Q: The target is a thioredoxin family protein from Sulfuriflexus, and the binder is a 63-residue minibinder.

Target sequence: MLKKSFSRLLLAAFGLFMLTGLQANEVSIPVLNDLQADGQASQQKQVPIVVLFSATHCGYCTIIKDDFLKPMLISGDYTDKAVIRVIEIDSYAEVRDENGRSVSAGAFADRYDISLTPTVAFLDAEGNELAPRMVGVTTVEYYGGYLDAAIDTSRQQLHARQQLAANP

Starting binder: MTIEEKFLKKYLEDIEKLYKKYEKEVKESKSKEEKKFLEKRFKYFVKHATLKFNYKVYVYRNQ

Folding the sequences together gives this model.
Amino acid sequence: MLKKSFSRLLLAAFGLFMLTGLQANEVSIPVLNDLQADGQASQQKQVPIVVLFSATHCGYCTIIKDDFLKPMLISGDYTDKAVIRVIEIDSYAEVRDENGRSVSAGAFADRYDISLTPTVAFLDAEGNELAPRMVGVTTVEYYGGYLDAAIDTSRQQLHARQQLAANP
Amino acid sequence: MTIEEKFLKKYLEDIEKLYKKYEKEVKESKSKEEKKFLEKRFKYFVKHATLKFNYKVYVYRNQ
Repeated sequence: MLKKSFSRLLLAAFGLFMLTGLQANEVSIPVLNDLQADGQASQQKQVPIVVLFSATHCGYCTIIKDDFLKPMLISGDYTDKAVIRVIEIDSYAEVRDENGRSVSAGAFADRYDISLTPTVAFLDAEGNELAPRMVGVTTVEYYGGYLDAAIDTSRQQLHARQQLAANP
Repeated sequence: MTIEEKFLKKYLEDIEKLYKKYEKEVKESKSKEEKKFLEKRFKYFVKHATLKFNYKVYVYRNQ
């Protein structure tokens, strides 16, 4: 049973409210608009860029944002584990790719053959996938665990590449 | 029952459901390595149930 954890969970939630400067602002998921900048952050921290491909009027996209990504962001637990971003594939927004070229959100999604939203991809600084993408939603209760497993795999891949570069 | 008590009740139900599934999987597992994998996965499931609960409380209190 988790009775002691219940008291600590309430204290942790209360501490989050006291610690964040975001209490005056809505929690929002940062938009993917500059892969060069996000790639630099990914390389510095050795963490994947976790990209939610989302669309307007997508019920499961809202569930992933509200039940997983926003809770993850407000917790602070992922600051050193992932660069978390969203892109609305049906918007007119532009994305600066890893080569500094501006492409539309739709063209960026087409690069990965995105055919179903939500899809979450795990990218390195060059836009290559580090772990299998998560397409759609099958069992909502397990989605966050699958996210963490993919983040772990992605970080292990980045660490392995760093070790190979250091010991060619 | 208050709104926060309803959030807590749902959270505890989710945790119990996750634990029962984990317990069954461990009982049916055939190796120490599989049991370690199941434990790690269970910890991730509990973590996200907890994050969701904390976020629901946060949103409610900031309405």

How does this design sit?

A: It binds mainly through its second helix. The binder's Tyr44, Phe45 and His48 lie along the target's stretch from Tyr142 to Asp152, while its Leu51, Tyr55 and Tyr58 cover a largely nonpolar surface around the target's Pro71, Met72 and Ile74. All structures and binding changes here are computed, not observed. Each round edits the baseline, the best design so far.

Q: What does phenylalanine in place of the binder's His48 do?

A: The histidine rests against the target's Phe68, Met72, Gly144 and Asp148, and hydrogen-bonds to Tyr78, Asp148 and the Gly144 backbone. Predicted binding is essentially unchanged, so the baseline stays. Phenylalanine keeps the packing without the hydrogen bonds, and the binder shifts. Filling this space with a ring may matter more than the polar bonds.

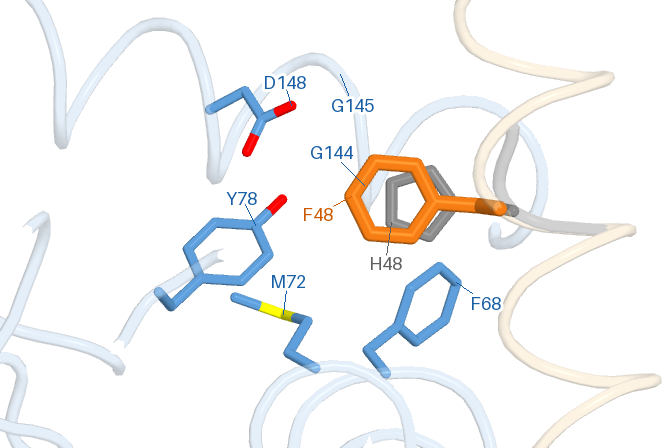
Phenylalanine in place of His48 near the target's Phe68, Met72, Tyr78 and Asp148, with the old binder overlaid on the new pose, the old side chain gray, the new one orange and target residues blue. Throughout, dashed lines are the polar contacts of just the one model drawn; the description keeps to bonds found in a majority of the models.

Q: And tryptophan in place of Tyr55?

A: This binder tyrosine nestles among the target's Val27, Lys70, Pro71 and Ile74. The edit is predicted to destabilize the complex severely and is dropped. No reliable binding arrangement emerges, so the new contacts are unknown. The site may need a closely fitting ring, which the larger tryptophan cannot supply.

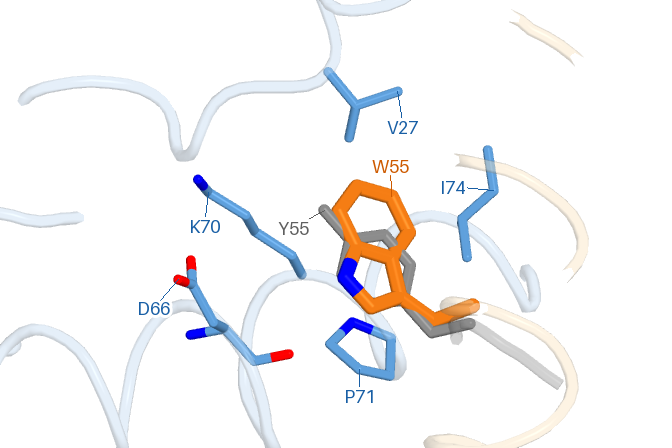
Tryptophan in place of Tyr55, with the target's Val27, Lys70, Pro71 and Ile74.

Q: What about tryptophan in place of Leu51?

A: The binder's leucine leans on the target's Met72. Predicted binding is much weaker, and leucine stays. Tryptophan reaches beyond Met72 to Ser75, Asp77 and Tyr78, but the binder moves: its Tyr55 leaves the target's Val27, and its Asp14 approaches the like-charged target Glu141. The bulky ring probably gains its contacts at the expense of the overall fit.

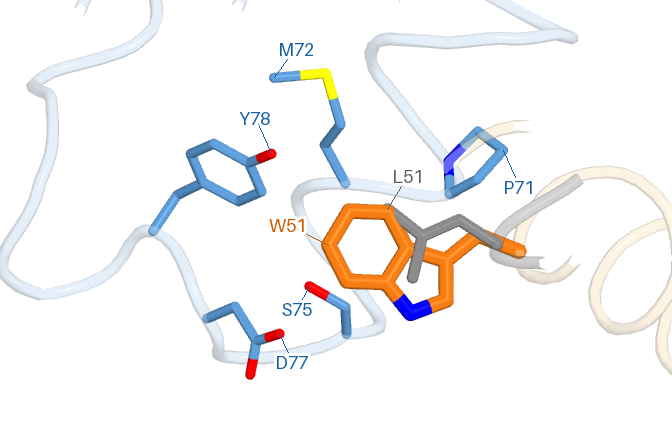
Tryptophan in place of Leu51, beside the target's Met72, Ser75, Asp77 and Tyr78.

Q: How does glutamine in place of Lys21 fare?

A: This lysine, on the binder's first helix, lies against the target's Tyr142. The predicted effect is neutral, and the baseline stands. Glutamine only grazes Tyr142, which suggests that the original contact contributes little.

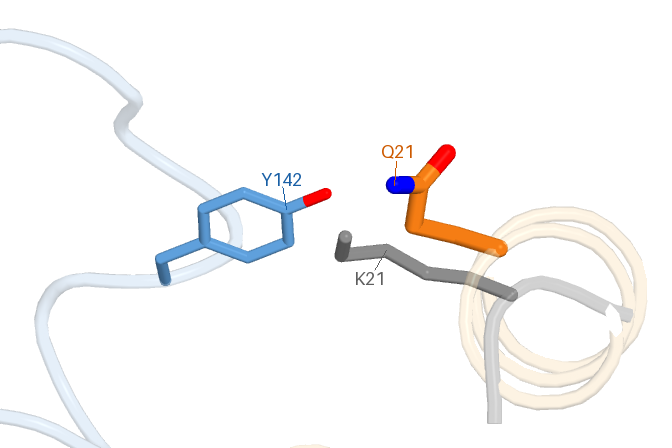
Glutamine in place of Lys21, with the target's Tyr142.

Q: What happens with lysine in place of Arg61?

A: The arginine, near the binder's C-terminus, touches the target's Phe17. Predicted binding is about the same, so arginine remains. Lysine finds no lasting partner, and the binder's His48 loses its packing against the target's Asp148. The Phe17 contact appears dispensable.

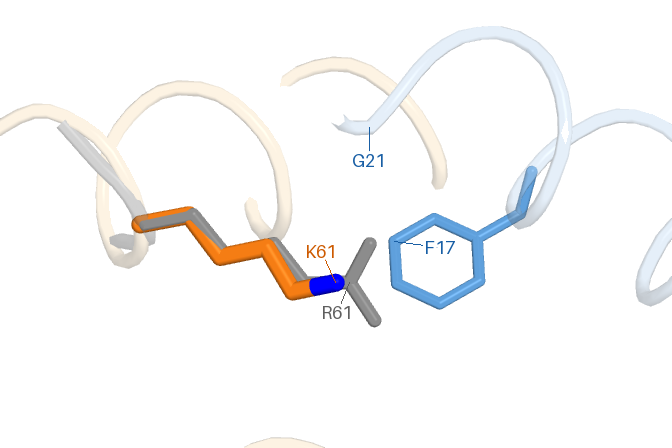
Lysine in place of Arg61 near the target's Phe17 and Gly21, with the old binder overlaid on the new pose.

Q: And aspartate in place of Tyr58?

A: The binder's tyrosine covers the target's Ile74. This variant is inferior by the score and is set aside. Aspartate just brushes Gln23 and Ile74, and the binder repositions. A short, charged side chain is probably a poor substitute for a broad ring against a hydrophobic isoleucine.

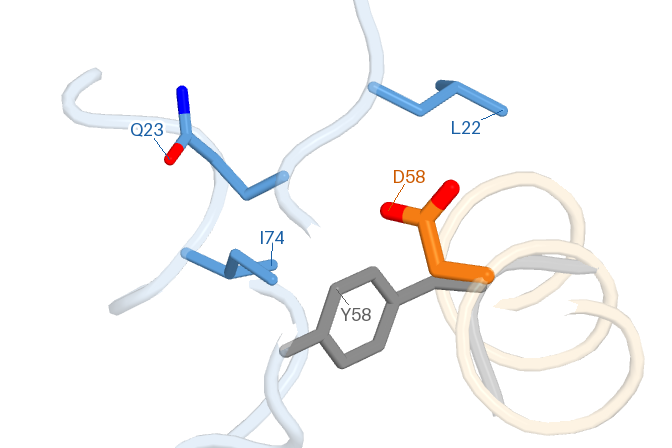
Aspartate in place of Tyr58 near the target's Leu22, Gln23 and Ile74, with the old binder overlaid on the new pose.

Q: What comes of tyrosine in place of Asn54?

A: The binder's asparagine has only a glancing contact with the target's Ala13. Predicted binding is effectively unchanged, and the edit is not kept. Tyrosine does settle against Ala13 and hydrogen-bond to its backbone, but this N-terminal stretch of the target seems to offer little reward.

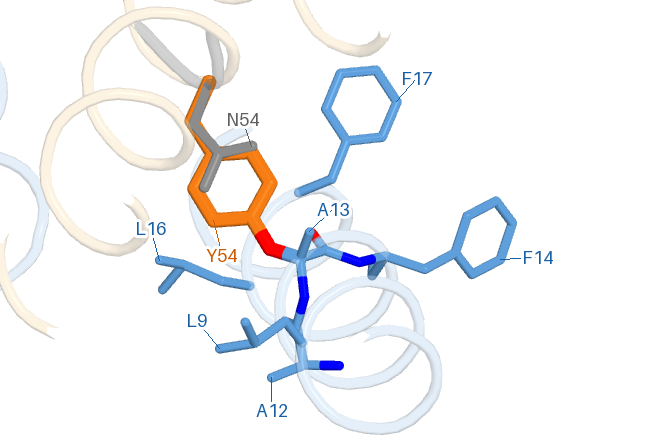
Tyrosine in place of Asn54 near the target's Ala13, Leu16 and Phe17, with the old binder overlaid on the new pose.

Q: What about tyrosine in place of Ile15?

A: This isoleucine in the binder's first helix has no consistent contact with the target. The variant is level with the baseline by the score, so isoleucine stays. The pose changes, but tyrosine finds no stable partner either, as fits a position outside the interface.

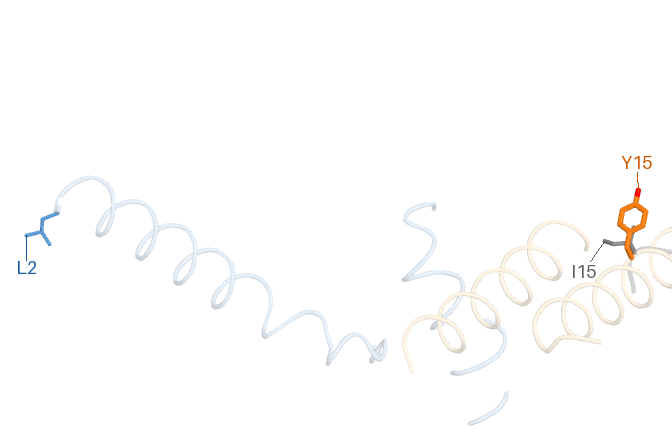
Tyrosine in place of Ile15, with the target's Leu2.

Q: And glutamine in place of Asn54?

A: The baseline still has the asparagine that skims the target's Ala13. The predicted effect is negligible, and nothing is carried forward. Glutamine makes no lasting contact. Since neither gaining nor losing contact registers, this binder position looks tolerant.

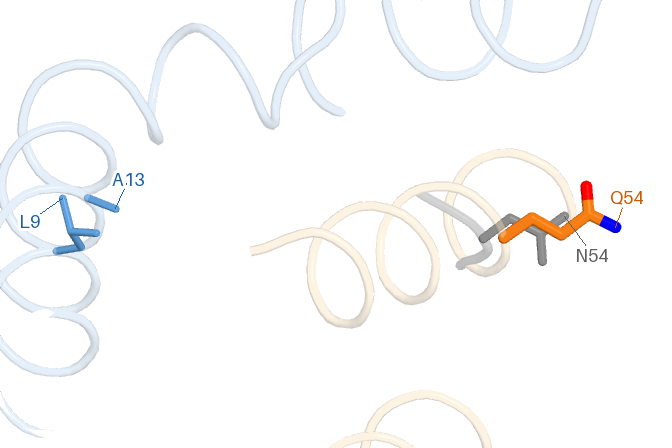
Glutamine in place of Asn54, with the target's Leu9 and Ala13.

Q: What does methionine in place of Lys47 do?

A: The binder's lysine lies against the target's Tyr78 and hydrogen-bonds to it, though it also sits near the positive Lys81. Predicted binding is reduced, so lysine is retained. Methionine hardly reaches Tyr78 or Asp148. Losing the hydrogen bond, and a positive charge near that aspartate, probably outweighs any relief from repulsion.

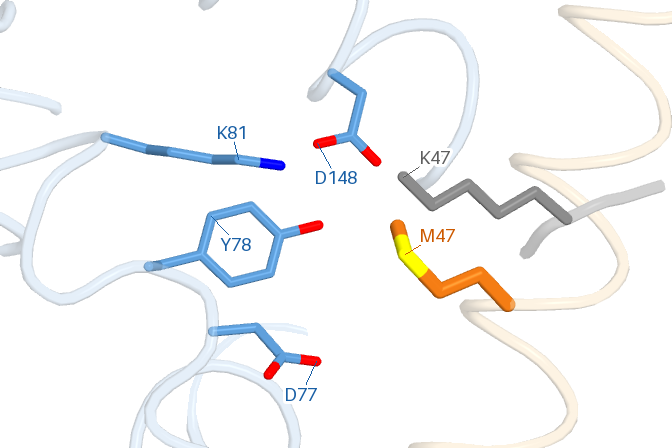
Methionine in place of Lys47, among the target's Asp77, Tyr78, Lys81 and Asp148.

Q: How about glutamate in place of Tyr55?

A: This is again the binder ring that sits among the target's Val27, Lys70, Pro71 and Ile74. The predicted effect is strongly negative, and tyrosine stays. As with tryptophan, the binder cannot be placed with confidence. Since both a larger ring and a charged chain fare badly, the patch likely depends on tyrosine's particular size and largely nonpolar surface.

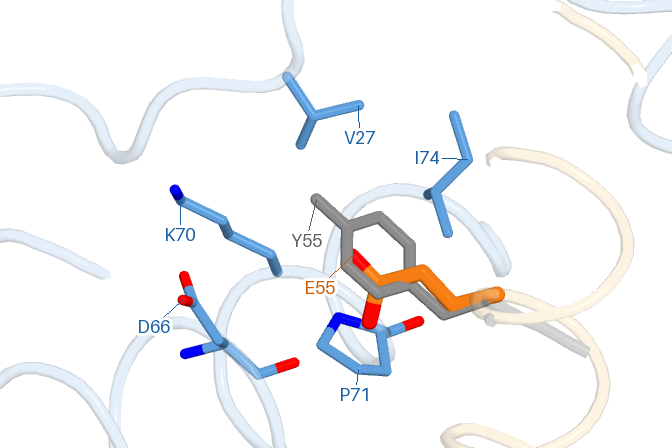
Glutamate in place of Tyr55, with the variant overlaid on the earlier design's pose by the target's Val27, Lys70, Pro71 and Ile74.

Q: And tyrosine in place of Phe53?

A: This phenylalanine is on the binder's second helix but does not regularly touch the target. Predicted binding is about equal, leaving the baseline as it is. Tyrosine also stays clear, so its added hydroxyl presumably has nothing to engage.

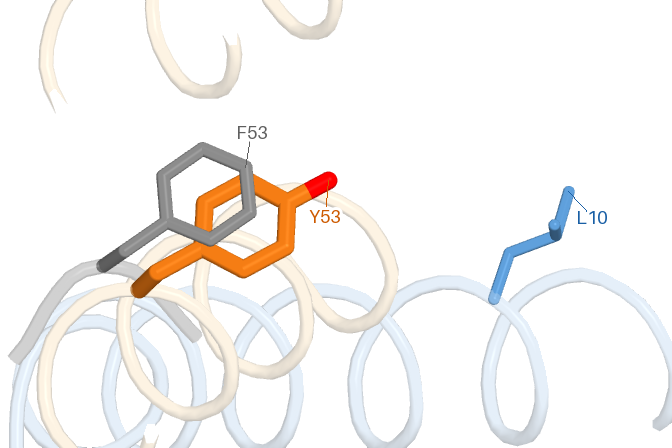
Tyrosine in place of Phe53, with the target's Leu10.

Q: What happens with lysine in place of Phe45?

A: The binder's phenylalanine rests on the target's Tyr142 and Gly145. Predicted binding is stronger, and this variant becomes the baseline. Lysine lies along Glu141 and Tyr142 and forms a salt bridge with Glu141. As the binder shifts, its Lys21 trades the target's Tyr142 for a salt bridge to Glu141, and its Arg41 moves onto Tyr142. The binder's Tyr44 loses a hydrogen bond to the target's Asp152, and its Lys47 no longer packs against the target's Tyr78. The gain plausibly comes from matching the glutamate's charge while lysine's carbon chain preserves some packing.

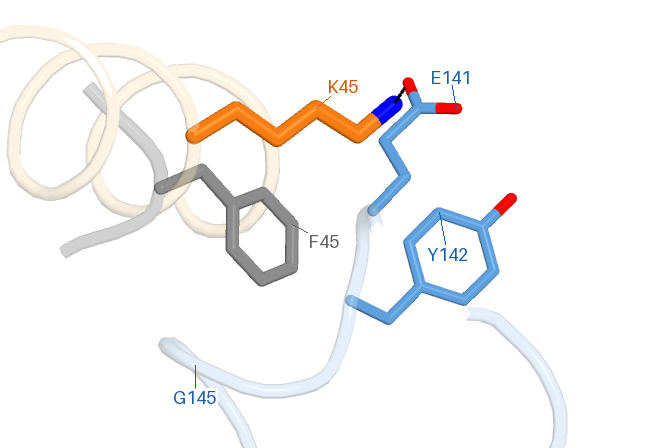
Lysine in place of Phe45, beside the target's Glu141, Tyr142 and Gly145.

Q: On that baseline, what does leucine in place of Lys52 do?

A: This binder lysine touches the target's Asp67 and forms a salt bridge with it. Predicted binding is roughly unchanged, so lysine stays. Leucine still meets Asp67, in a shifted pose and without the charge pairing. That salt bridge may be worth little, as often happens when water competes for the charges.

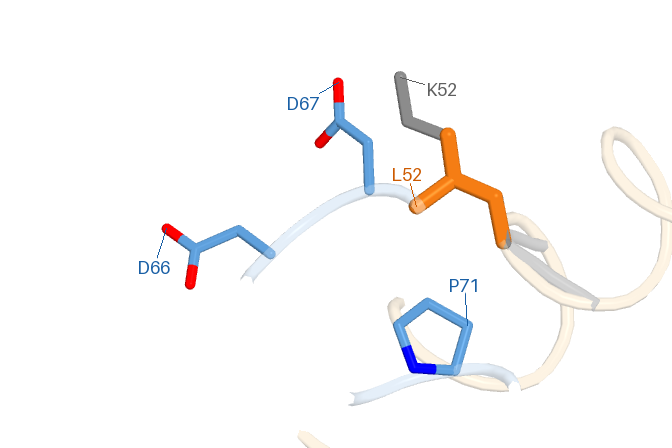
Leucine in place of Lys52, near the target's Asp66, Asp67 and Pro71.

Q: And lysine in place of Tyr44?

A: The binder's tyrosine now lies over the target's Gly145 and Asp148. The edit is predicted to stabilize the complex and joins Lys45 in the baseline. Lysine keeps contact with both residues and adds a salt bridge to Asp148. It likely suits this acidic surface by supplying an opposite charge without giving up the packing.

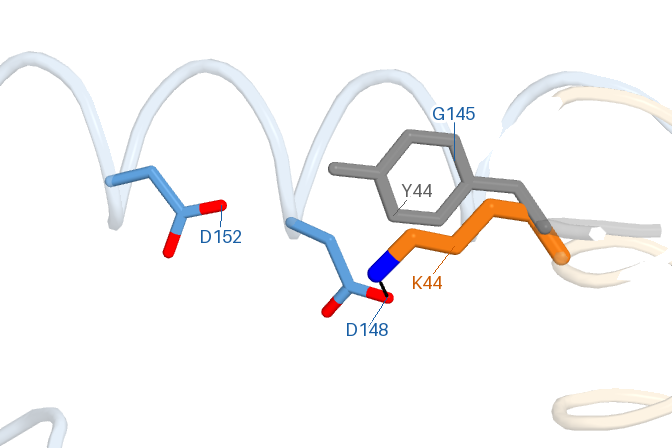
Lysine in place of Tyr44, with the target's Gly145, Asp148 and Asp152.

Q: With both lysines present, what about phenylalanine in place of His48?

A: The binder's histidine here sits against the target's Phe68, Met72 and Gly144, hydrogen-bonding to Asp148 and the Gly144 backbone. The predicted effect is again neutral, and histidine stays. Phenylalanine keeps that packing and touches Asp148, but loses the hydrogen bonds. Elsewhere, the binder's Arg41 gains a hydrogen bond to the target's Tyr142, and its Leu51 slips off the target's Met72. Either ring seems adequate in both backgrounds.

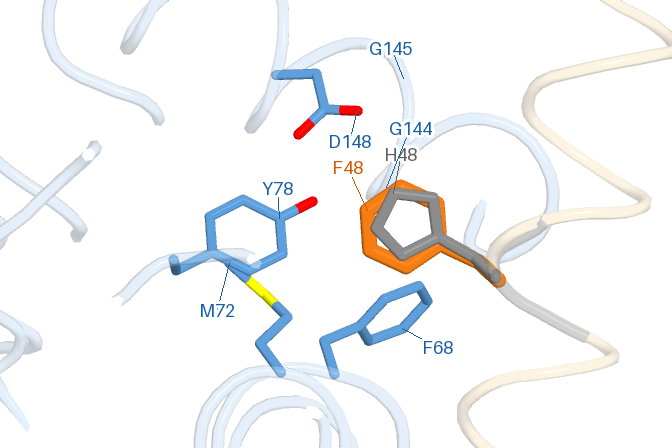
Phenylalanine in place of His48 near the target's Phe68, Met72, Gly144 and Asp148, with the old binder overlaid on the new pose.

Q: Which design is best overall?

A: The one with lysine in place of both Tyr44 and Phe45. Its predicted binding is far stronger than the starting design's, and its interface is modelled with confidence.

Its sequence is: MTIEEKFLKKYLEDIEKLYKKYEKEVKESKSKEEKKFLEKRFKKKVKHATLKFNYKVYVYRNQ

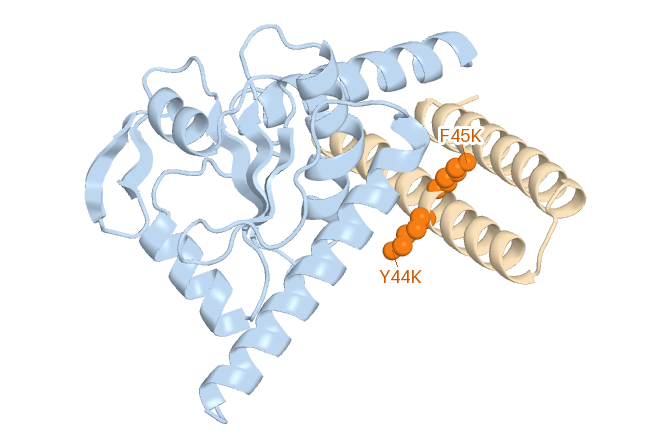
The whole final complex, with the target pale blue, the binder pale orange and the side chains that differ from the start as orange spheres.

Q: So what does this target want from a binder?

A: The predictions favor a helix with positive charges at one end of the contact surface and well-fitted nonpolar groups at the other. Lysines at binder positions 44 and 45 pair with the target's Asp148 and Glu141. The binder's Lys47 hydrogen-bonds to the target's Tyr78 and, in the best design, also pairs with Asp148.

Further along, binder position 48 accepts histidine or phenylalanine against the target's Phe68 and Met72. The predictions favor leucine at 51 against the target's Pro71 and Met72, tyrosine at 55 among its Val27, Lys70, Pro71 and Ile74, and tyrosine at 58 over its Ile74.

They argue against tryptophan at 51 or 55, acidic side chains at 55 or 58, and methionine at 47. The edits tried at binder positions 15, 21, 52, 53, 54 and 61 make little predicted difference.